# A minibinder for Vibrionaceae SecB

The target is the protein-export chaperone SecB from Vibrionaceae.

Target sequence: MNLQLVSTKVEKLNLTQSEPLDIEENDLSFKFGNAYSNESPDTFQVIFEMSLLLTEDSNAQNAQLDVEYVALFKASEEIDDDFKVSPFPQVNAPAIAYPFLRAFLGTFLLNAGYEPVMLPSVNFQALYKESK

Starting binder sequence: SRVREYYEILLQLIQEMIQVGLPDDDTMAKFAQLLDEMVEAIEAAYRSPDDEEKQEELYSEIERLIEQLEKMLSS

Modelled complex:
């Protein structure tokens, strides 16, 4: 079984001012999941959802950034139920796509006038083992 | 800035990878690993504005990573 990254897309991007919070670090909320299509039975998505509280350098303003980042993959074979519970969509694919999300976020924040925030490393294999 | 230029190159490498594709999962995983190393090096350089020696080491590392990534896309 081979996986090909076909595209990445930001499906949601909201940057809004939030009420000031006395927090030492940027807060991060992060999760991911998969989506499958009957119309394209050899493709699937990895969907990252994240929320960050950002503090601008040199002032007390806070901003909230919400991102939905979708990576579309094509498998070399049609996807069945055994594939869906395998490591391919839950470990291999998100491990490939996550550096792409990190790259987007760094570039976006720098261009938007914020300090780039480095997303933490994620052990997708460990998450997969825990979900069984 | 040089950090900004490296982020721009990073996004160009991503776009090229999507257009060209890679032959197998092991190659794709290696590409993603090198991208991740590049992002980490860029961020480390950004966070070290007053350490010229560290920045030059990180820039050299980033240049090597770019060469590796470009080679994978041209093969």
């Amino acid at each position: 079984m081979n996986l090909q990254l076909v595209s990445t897309k930001v499906e949601k991007l909201n940057l809004t001012q939030s009420e000031p919070l006395d927090i030492e670090e940027n807060d991060l909320s992060f999760k991911f999941g998969n989506a499958y299509s009957n119309e394209s039975p050899d493709t699937f998505q990895v969907i990252f959802e994240m929320s960050l509280l950002l503090t601008e350098d040199s002032n007390a303003q806070n901003a909230q950034l919400d991102v939905e980042y979708v990576a579309l993959f094509k498998a070399s074979e049609e996807i069945d139920d055994d594939f869906k519970v395998s490591p391919f969509p839950q470990v291999n694919a998100p491990a490939i796509a996550y550096p792409f999300l990190r790259a987007f976020l760094g570039t976006f924040l720098l261009n938007a006038g914020y300090e780039p925030v480095m997303l933490p490393s994620v052990n997708f294999q460990a998450l997969y083992k825990e979900s069984k | 800035s040089r950090v900004r230029e490296y982020y721009e190159i990073l996004l160009q490498l991503i776009q090229e990878m999507i257009q060209v594709g890679l032959p197998d999962d092991d190659t794709m995983a290696k590409f993603a690993q090198l991208l991740d190393e590049m992002v980490e090096a860029i961020e480390a350089a950004y966070r070290s504005p007053d350490d010229e020696e560290k920045q030059e080491e990180l820039y050299s590392e980033i240049e090597r990573l770019i060469e590796q990534l470009e080679k994978m896309l041209s093969s």

All structures and binding outcomes here are computed predictions, not measurements.

## The start of the binder's second helix and the F100 patch

Note: D25I is expected to strengthen the complex with the target greatly. The binder's D25 lies against target N2 and L3 and hydrogen bonds to the L3 backbone. Isoleucine keeps the L3 contact, reaches target F88 and N92, and makes a backbone hydrogen bond to N2, as does binder P23. A nonpolar side chain probably suits the space between L3 and F88 better than a charged one. This variant becomes the current lead.

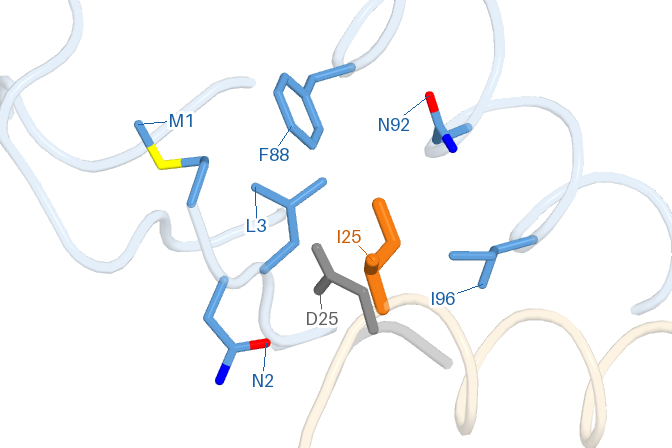
D25I near target L3, F88 and N92, with the old side chain in gray, the new one in orange and target residues in blue. Each close-up shows one of several predicted models, with close polar atoms joined by dashes; the discussion ignores those that don't recur across predictions.

L10M, in the binder's first helix, is worth a look because it barely moves predicted binding. Leucine and methionine both rest against target A103, so the longer chain finds no new partner. The lead keeps L10.

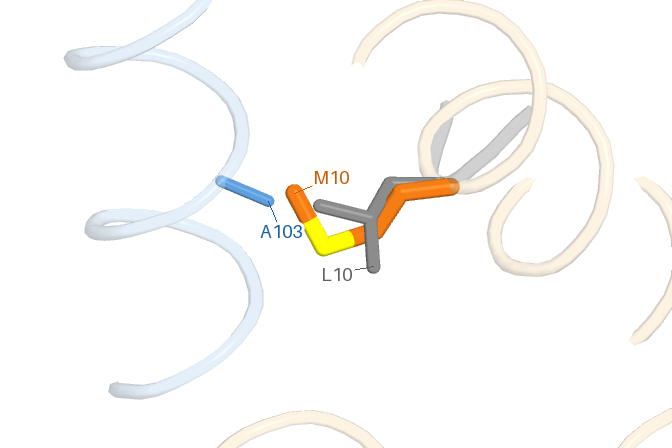
L10M beside target A103.

Introducing F31M into the second helix sharply decreases predicted affinity. The binder's F31 sits against target F100, whereas methionine holds no lasting contact with the target. Binder M17 also loses target L5, although binder I18 gains F100. The broad, rigid ring seems to provide packing that a flexible chain cannot replace, and F31 stays.

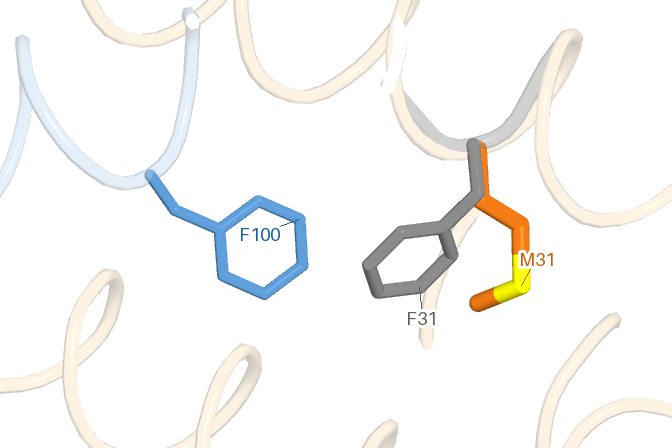
F31M beside target F100.

## Along the second helix and its preceding loop

Note: A32E is expected to weaken the complex severely. The binder's A32 fits against target I96, and with glutamate the model cannot place the binder reliably, so the new contacts are unknown. A larger, charged group plausibly fits poorly against this nonpolar surface. Alanine is retained.

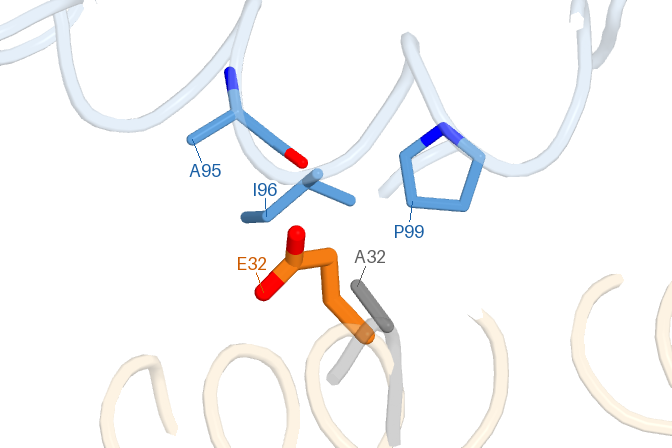
A32E with target A95, I96 and P99.

E43V merits a look because it improves predicted binding. Both side chains touch target M118, so the contacts alone do not explain the gain. Valine may simply be a better neighbor for methionine than a carboxylate is. The current lead now carries D25I and E43V.

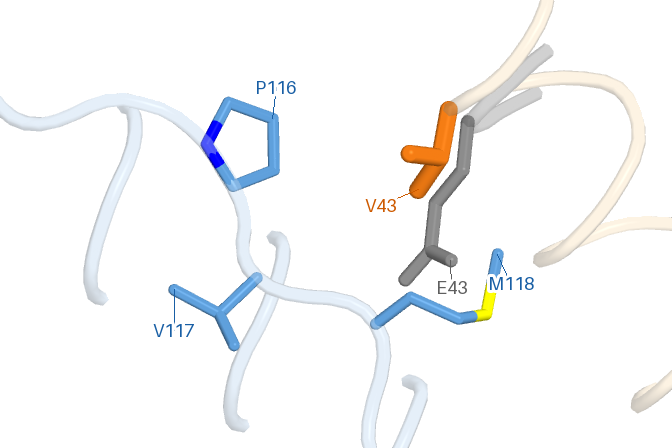
E43V near target P116, V117 and M118.

Introducing P23L in the loop and R47I in the second helix decreases predicted affinity. Binder position 23 trades its backbone hydrogen bond to target N2 for one to L3, plus a contact with Q4. The binder's R47 hydrogen bonds to the backbone of target P116, while isoleucine makes no persistent contact. Losing either proline's rigidity or arginine's bond could be responsible, and neither mutation is kept.

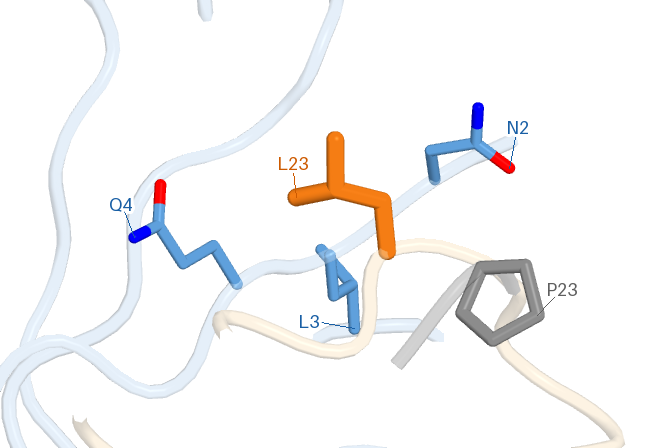
P23L alongside target N2, L3 and Q4.

## The target's N-terminal strand

Note: M28S, in the second helix, is expected to weaken the complex. The binder's M28 spans target L3 and Q4 on the strand and I96 on a helix. Serine retains only I96, apparently being too short to bridge the two. The lead is unchanged.

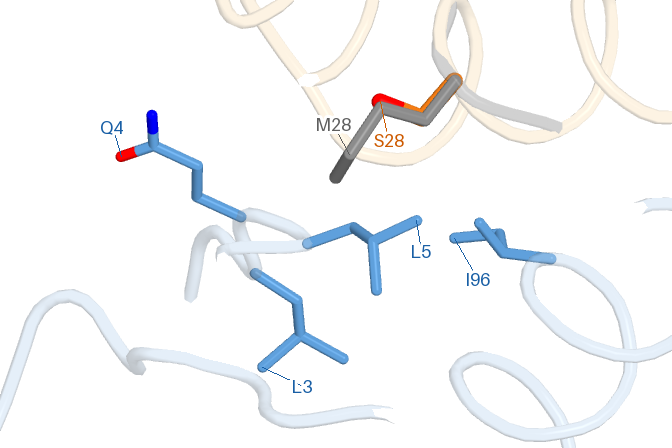
M28S with target L3, Q4, L5 and I96.

The pairing of I14M and M28Q is worth a look because it improves predicted binding. In the binder's first helix, M14 keeps isoleucine's contact with target F100 and adds A103. Binder Q28 still touches target Q4 and I96, and its amide hydrogen bonds to the backbone of L3 and L5. Unlike serine, glutamine is long enough to reach these polar groups. Elsewhere, binder I18 gains target F100, and binder E40 loses its salt bridge to target R102. Either mutation, or both, may account for the improvement, and both join the current lead.

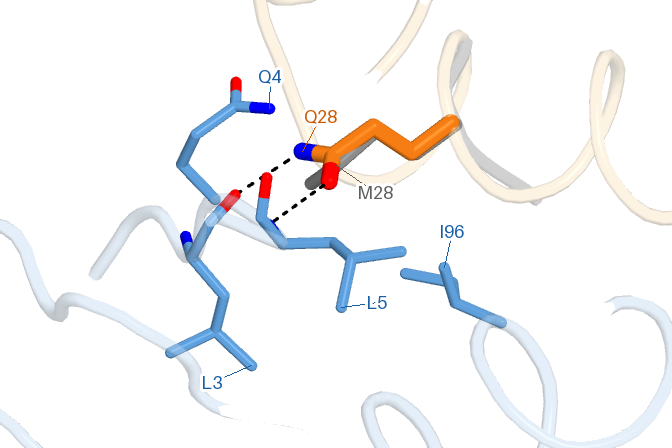
M28Q with target L3, Q4, L5 and I96.

## The binder's first helix, the loop and target R102

Introducing Y7F into the first helix leaves predicted affinity about the same. Either ring covers target G106, T107, L110 and P116, which suggests that the hydroxyl contributes little. Binder E40 regains its salt bridge to target R102 and binder R47 bonds to the target P116 backbone, with no clear benefit. Y7 remains.

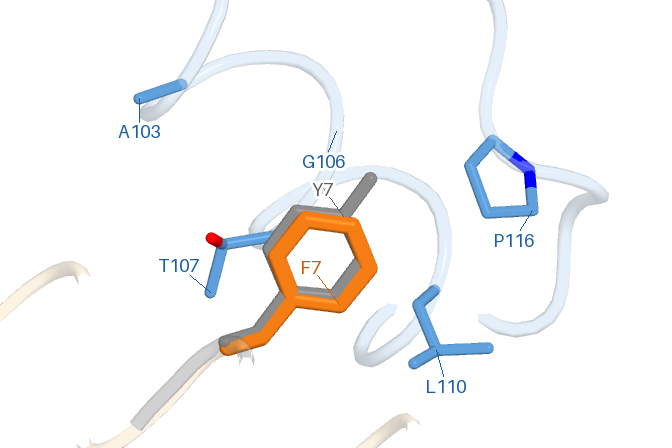
Y7F among target A103, G106, T107, L110 and P116.

Note: the loop mutation L22V is expected to weaken the complex. The binder's L22 makes a backbone hydrogen bond with target Q4, but valine only grazes that residue. Branching close to the main chain may shift the loop out of bonding position. The lead keeps leucine.

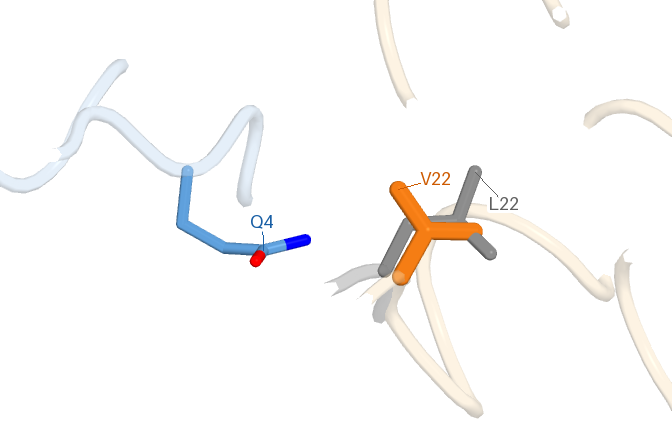
L22V beside target Q4.

D36S with V39R, both in the second helix, deserves a look because it badly impairs predicted binding. The binder's D36 touches target P99 and forms a salt bridge with R102, whereas serine hardly reaches either. Binder V39 lies against target A103 and M118, but arginine gives these up and brings its positive charge close to R102. Binder E40 also loses M118. Replacing attraction with repulsion at R102 is a likely cause, though the two mutations' shares cannot be separated. Both are dropped.

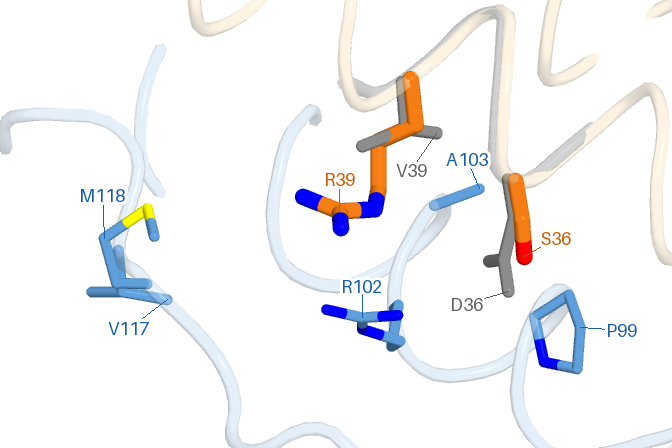
D36S and V39R near target P99, R102, A103 and M118.

Introducing L11M and E40D, one in each helix, leaves predicted affinity essentially unchanged. Binder M11 keeps leucine's contact with target T107 and adds F104. Binder D40 exchanges glutamate's contact with target M118 for a salt bridge to R102, while binder V43 replaces V39 against M118. These changes may be minor or may cancel, and neither mutation is carried forward.

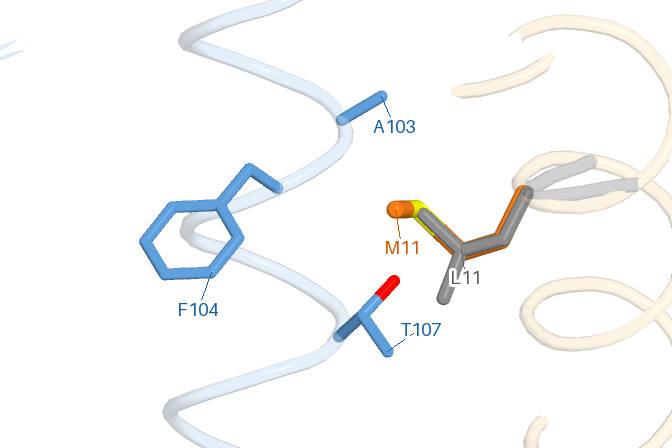
L11M with target A103, F104 and T107.

Note: I18V combined with L22V is expected to weaken the complex. The binder's I18, in the first helix, touches target L5, V6, S7 and F100, and the smaller valine retains only L5 and V6. Binder V22 again loses the backbone bond to target Q4. Since L22V is unfavorable alone, the cost of I18V is uncertain. The current lead stands.

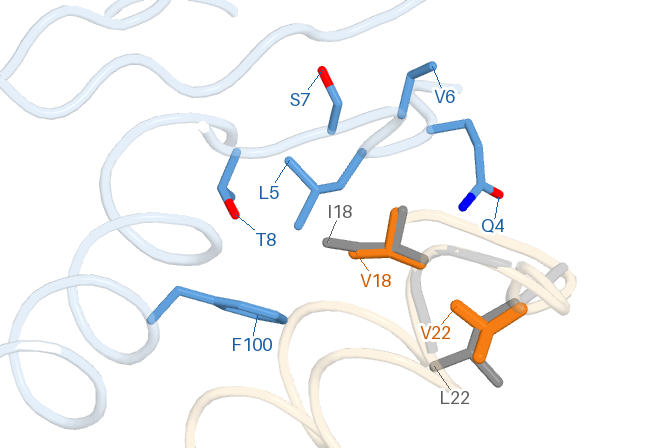
I18V and L22V with target residues Q4 through T8 and F100.

## Around target L110 and P116

R4K, in the first helix, is worth a look because it hardly shifts predicted binding. The binder's R4 lies against target L110 and hydrogen bonds to its backbone. Lysine keeps the contact without the bond, so that bond appears dispensable. R4 stays.

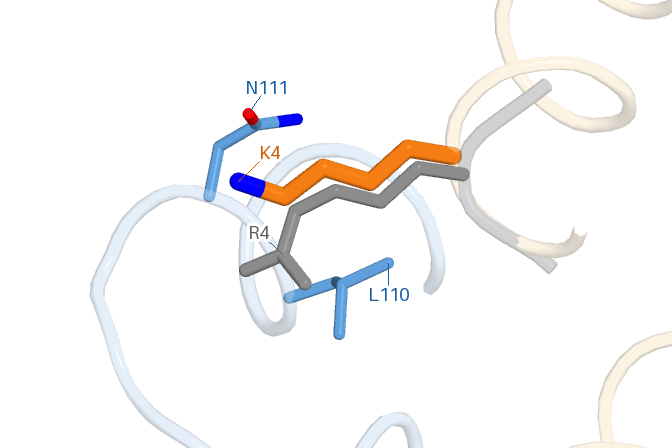
R4K near target L110 and N111.

Introducing R4K together with Y46F also leaves predicted affinity about level. Binder K4 behaves as before. In the second helix, F46 touches target L110, E115 and P116 just as tyrosine does, and binder E40 bridges to target R102 again. This hydroxyl also seems to matter little, and the lead takes neither mutation.

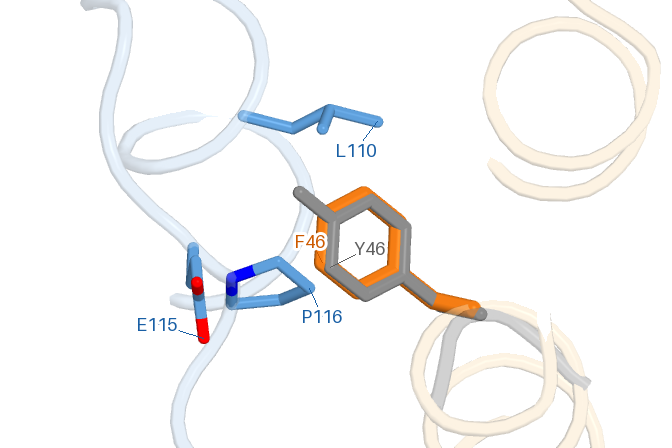
Y46F against target L110, E115 and P116.

Note: A44E is expected to leave the complex largely unchanged. Neither residue at this position in the binder's second helix maintains contact with the target, which probably explains the tolerance. The salt bridge from binder E40 to target R102 reappears, again without a clear gain. A44 is retained.

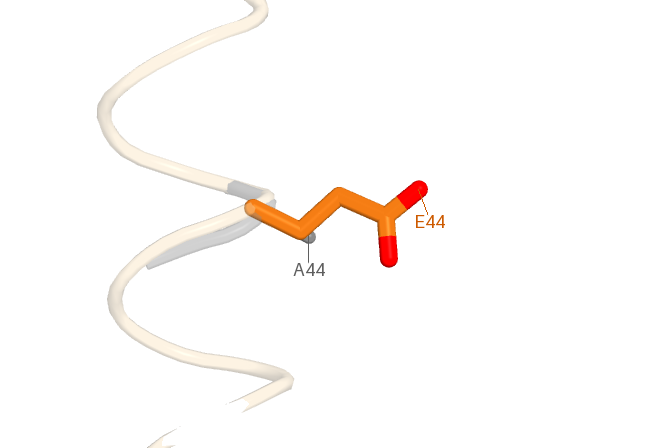
A44E, with no target residue close enough to be drawn.

## What SecB wants from a binder

The best design overall carries I14M, D25I, M28Q and E43V. It is predicted to bind far better than the starting design, and its interface is modelled with confidence.

Final binder sequence: SRVREYYEILLQLMQEMIQVGLPDIDTQAKFAQLLDEMVEAIVAAYRSPDDEEKQEELYSEIERLIEQLEKMLSS

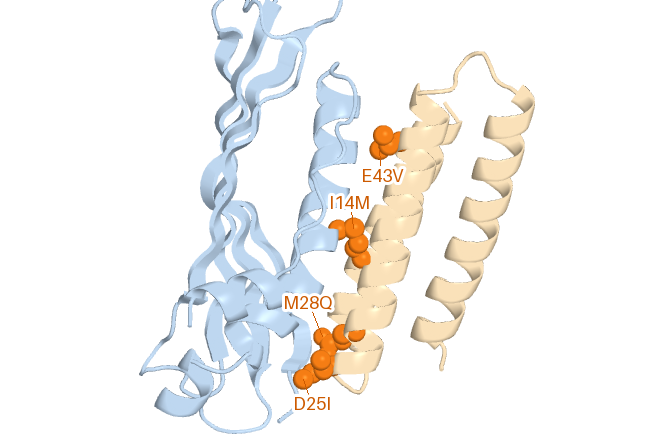
The final complex, with the target in pale blue, the binder in pale orange and side chains that differ from the start as orange spheres.

The predictions favor a nonpolar core around target F100, formed by binder M14, M17, I18, F31 and L35, with the aromatic ring at 31 especially important. They also favor keeping alanine at binder position 32 against target I96, and valine over glutamate at 43, near target M118.

At the target's N-terminus, the predictions favor isoleucine over aspartate at binder position 25, between target L3 and F88. Binder position 28 appears to need a side chain long enough to reach the strand, and glutamine, favored in combination with M14, adds hydrogen bonds to the target backbone. The binder's L22 and P23 supply backbone bonds from the loop and are best left in place.

Near target R102, the favored arrangement is an acid at binder position 36 and a small nonpolar residue at 39, while a second salt bridge from 40 appears optional. Either tyrosine or phenylalanine serves at binder positions 7 and 46, and the conservative swaps tried at 4, 10, 11 and 40 make little predicted difference.

The predictions argue against glutamate at 32, methionine at 31, serine at 28 and valine at 22. They also disfavor pairing P23L with R47I, and removing the binder's acid at 36 while placing a positive charge beside target R102.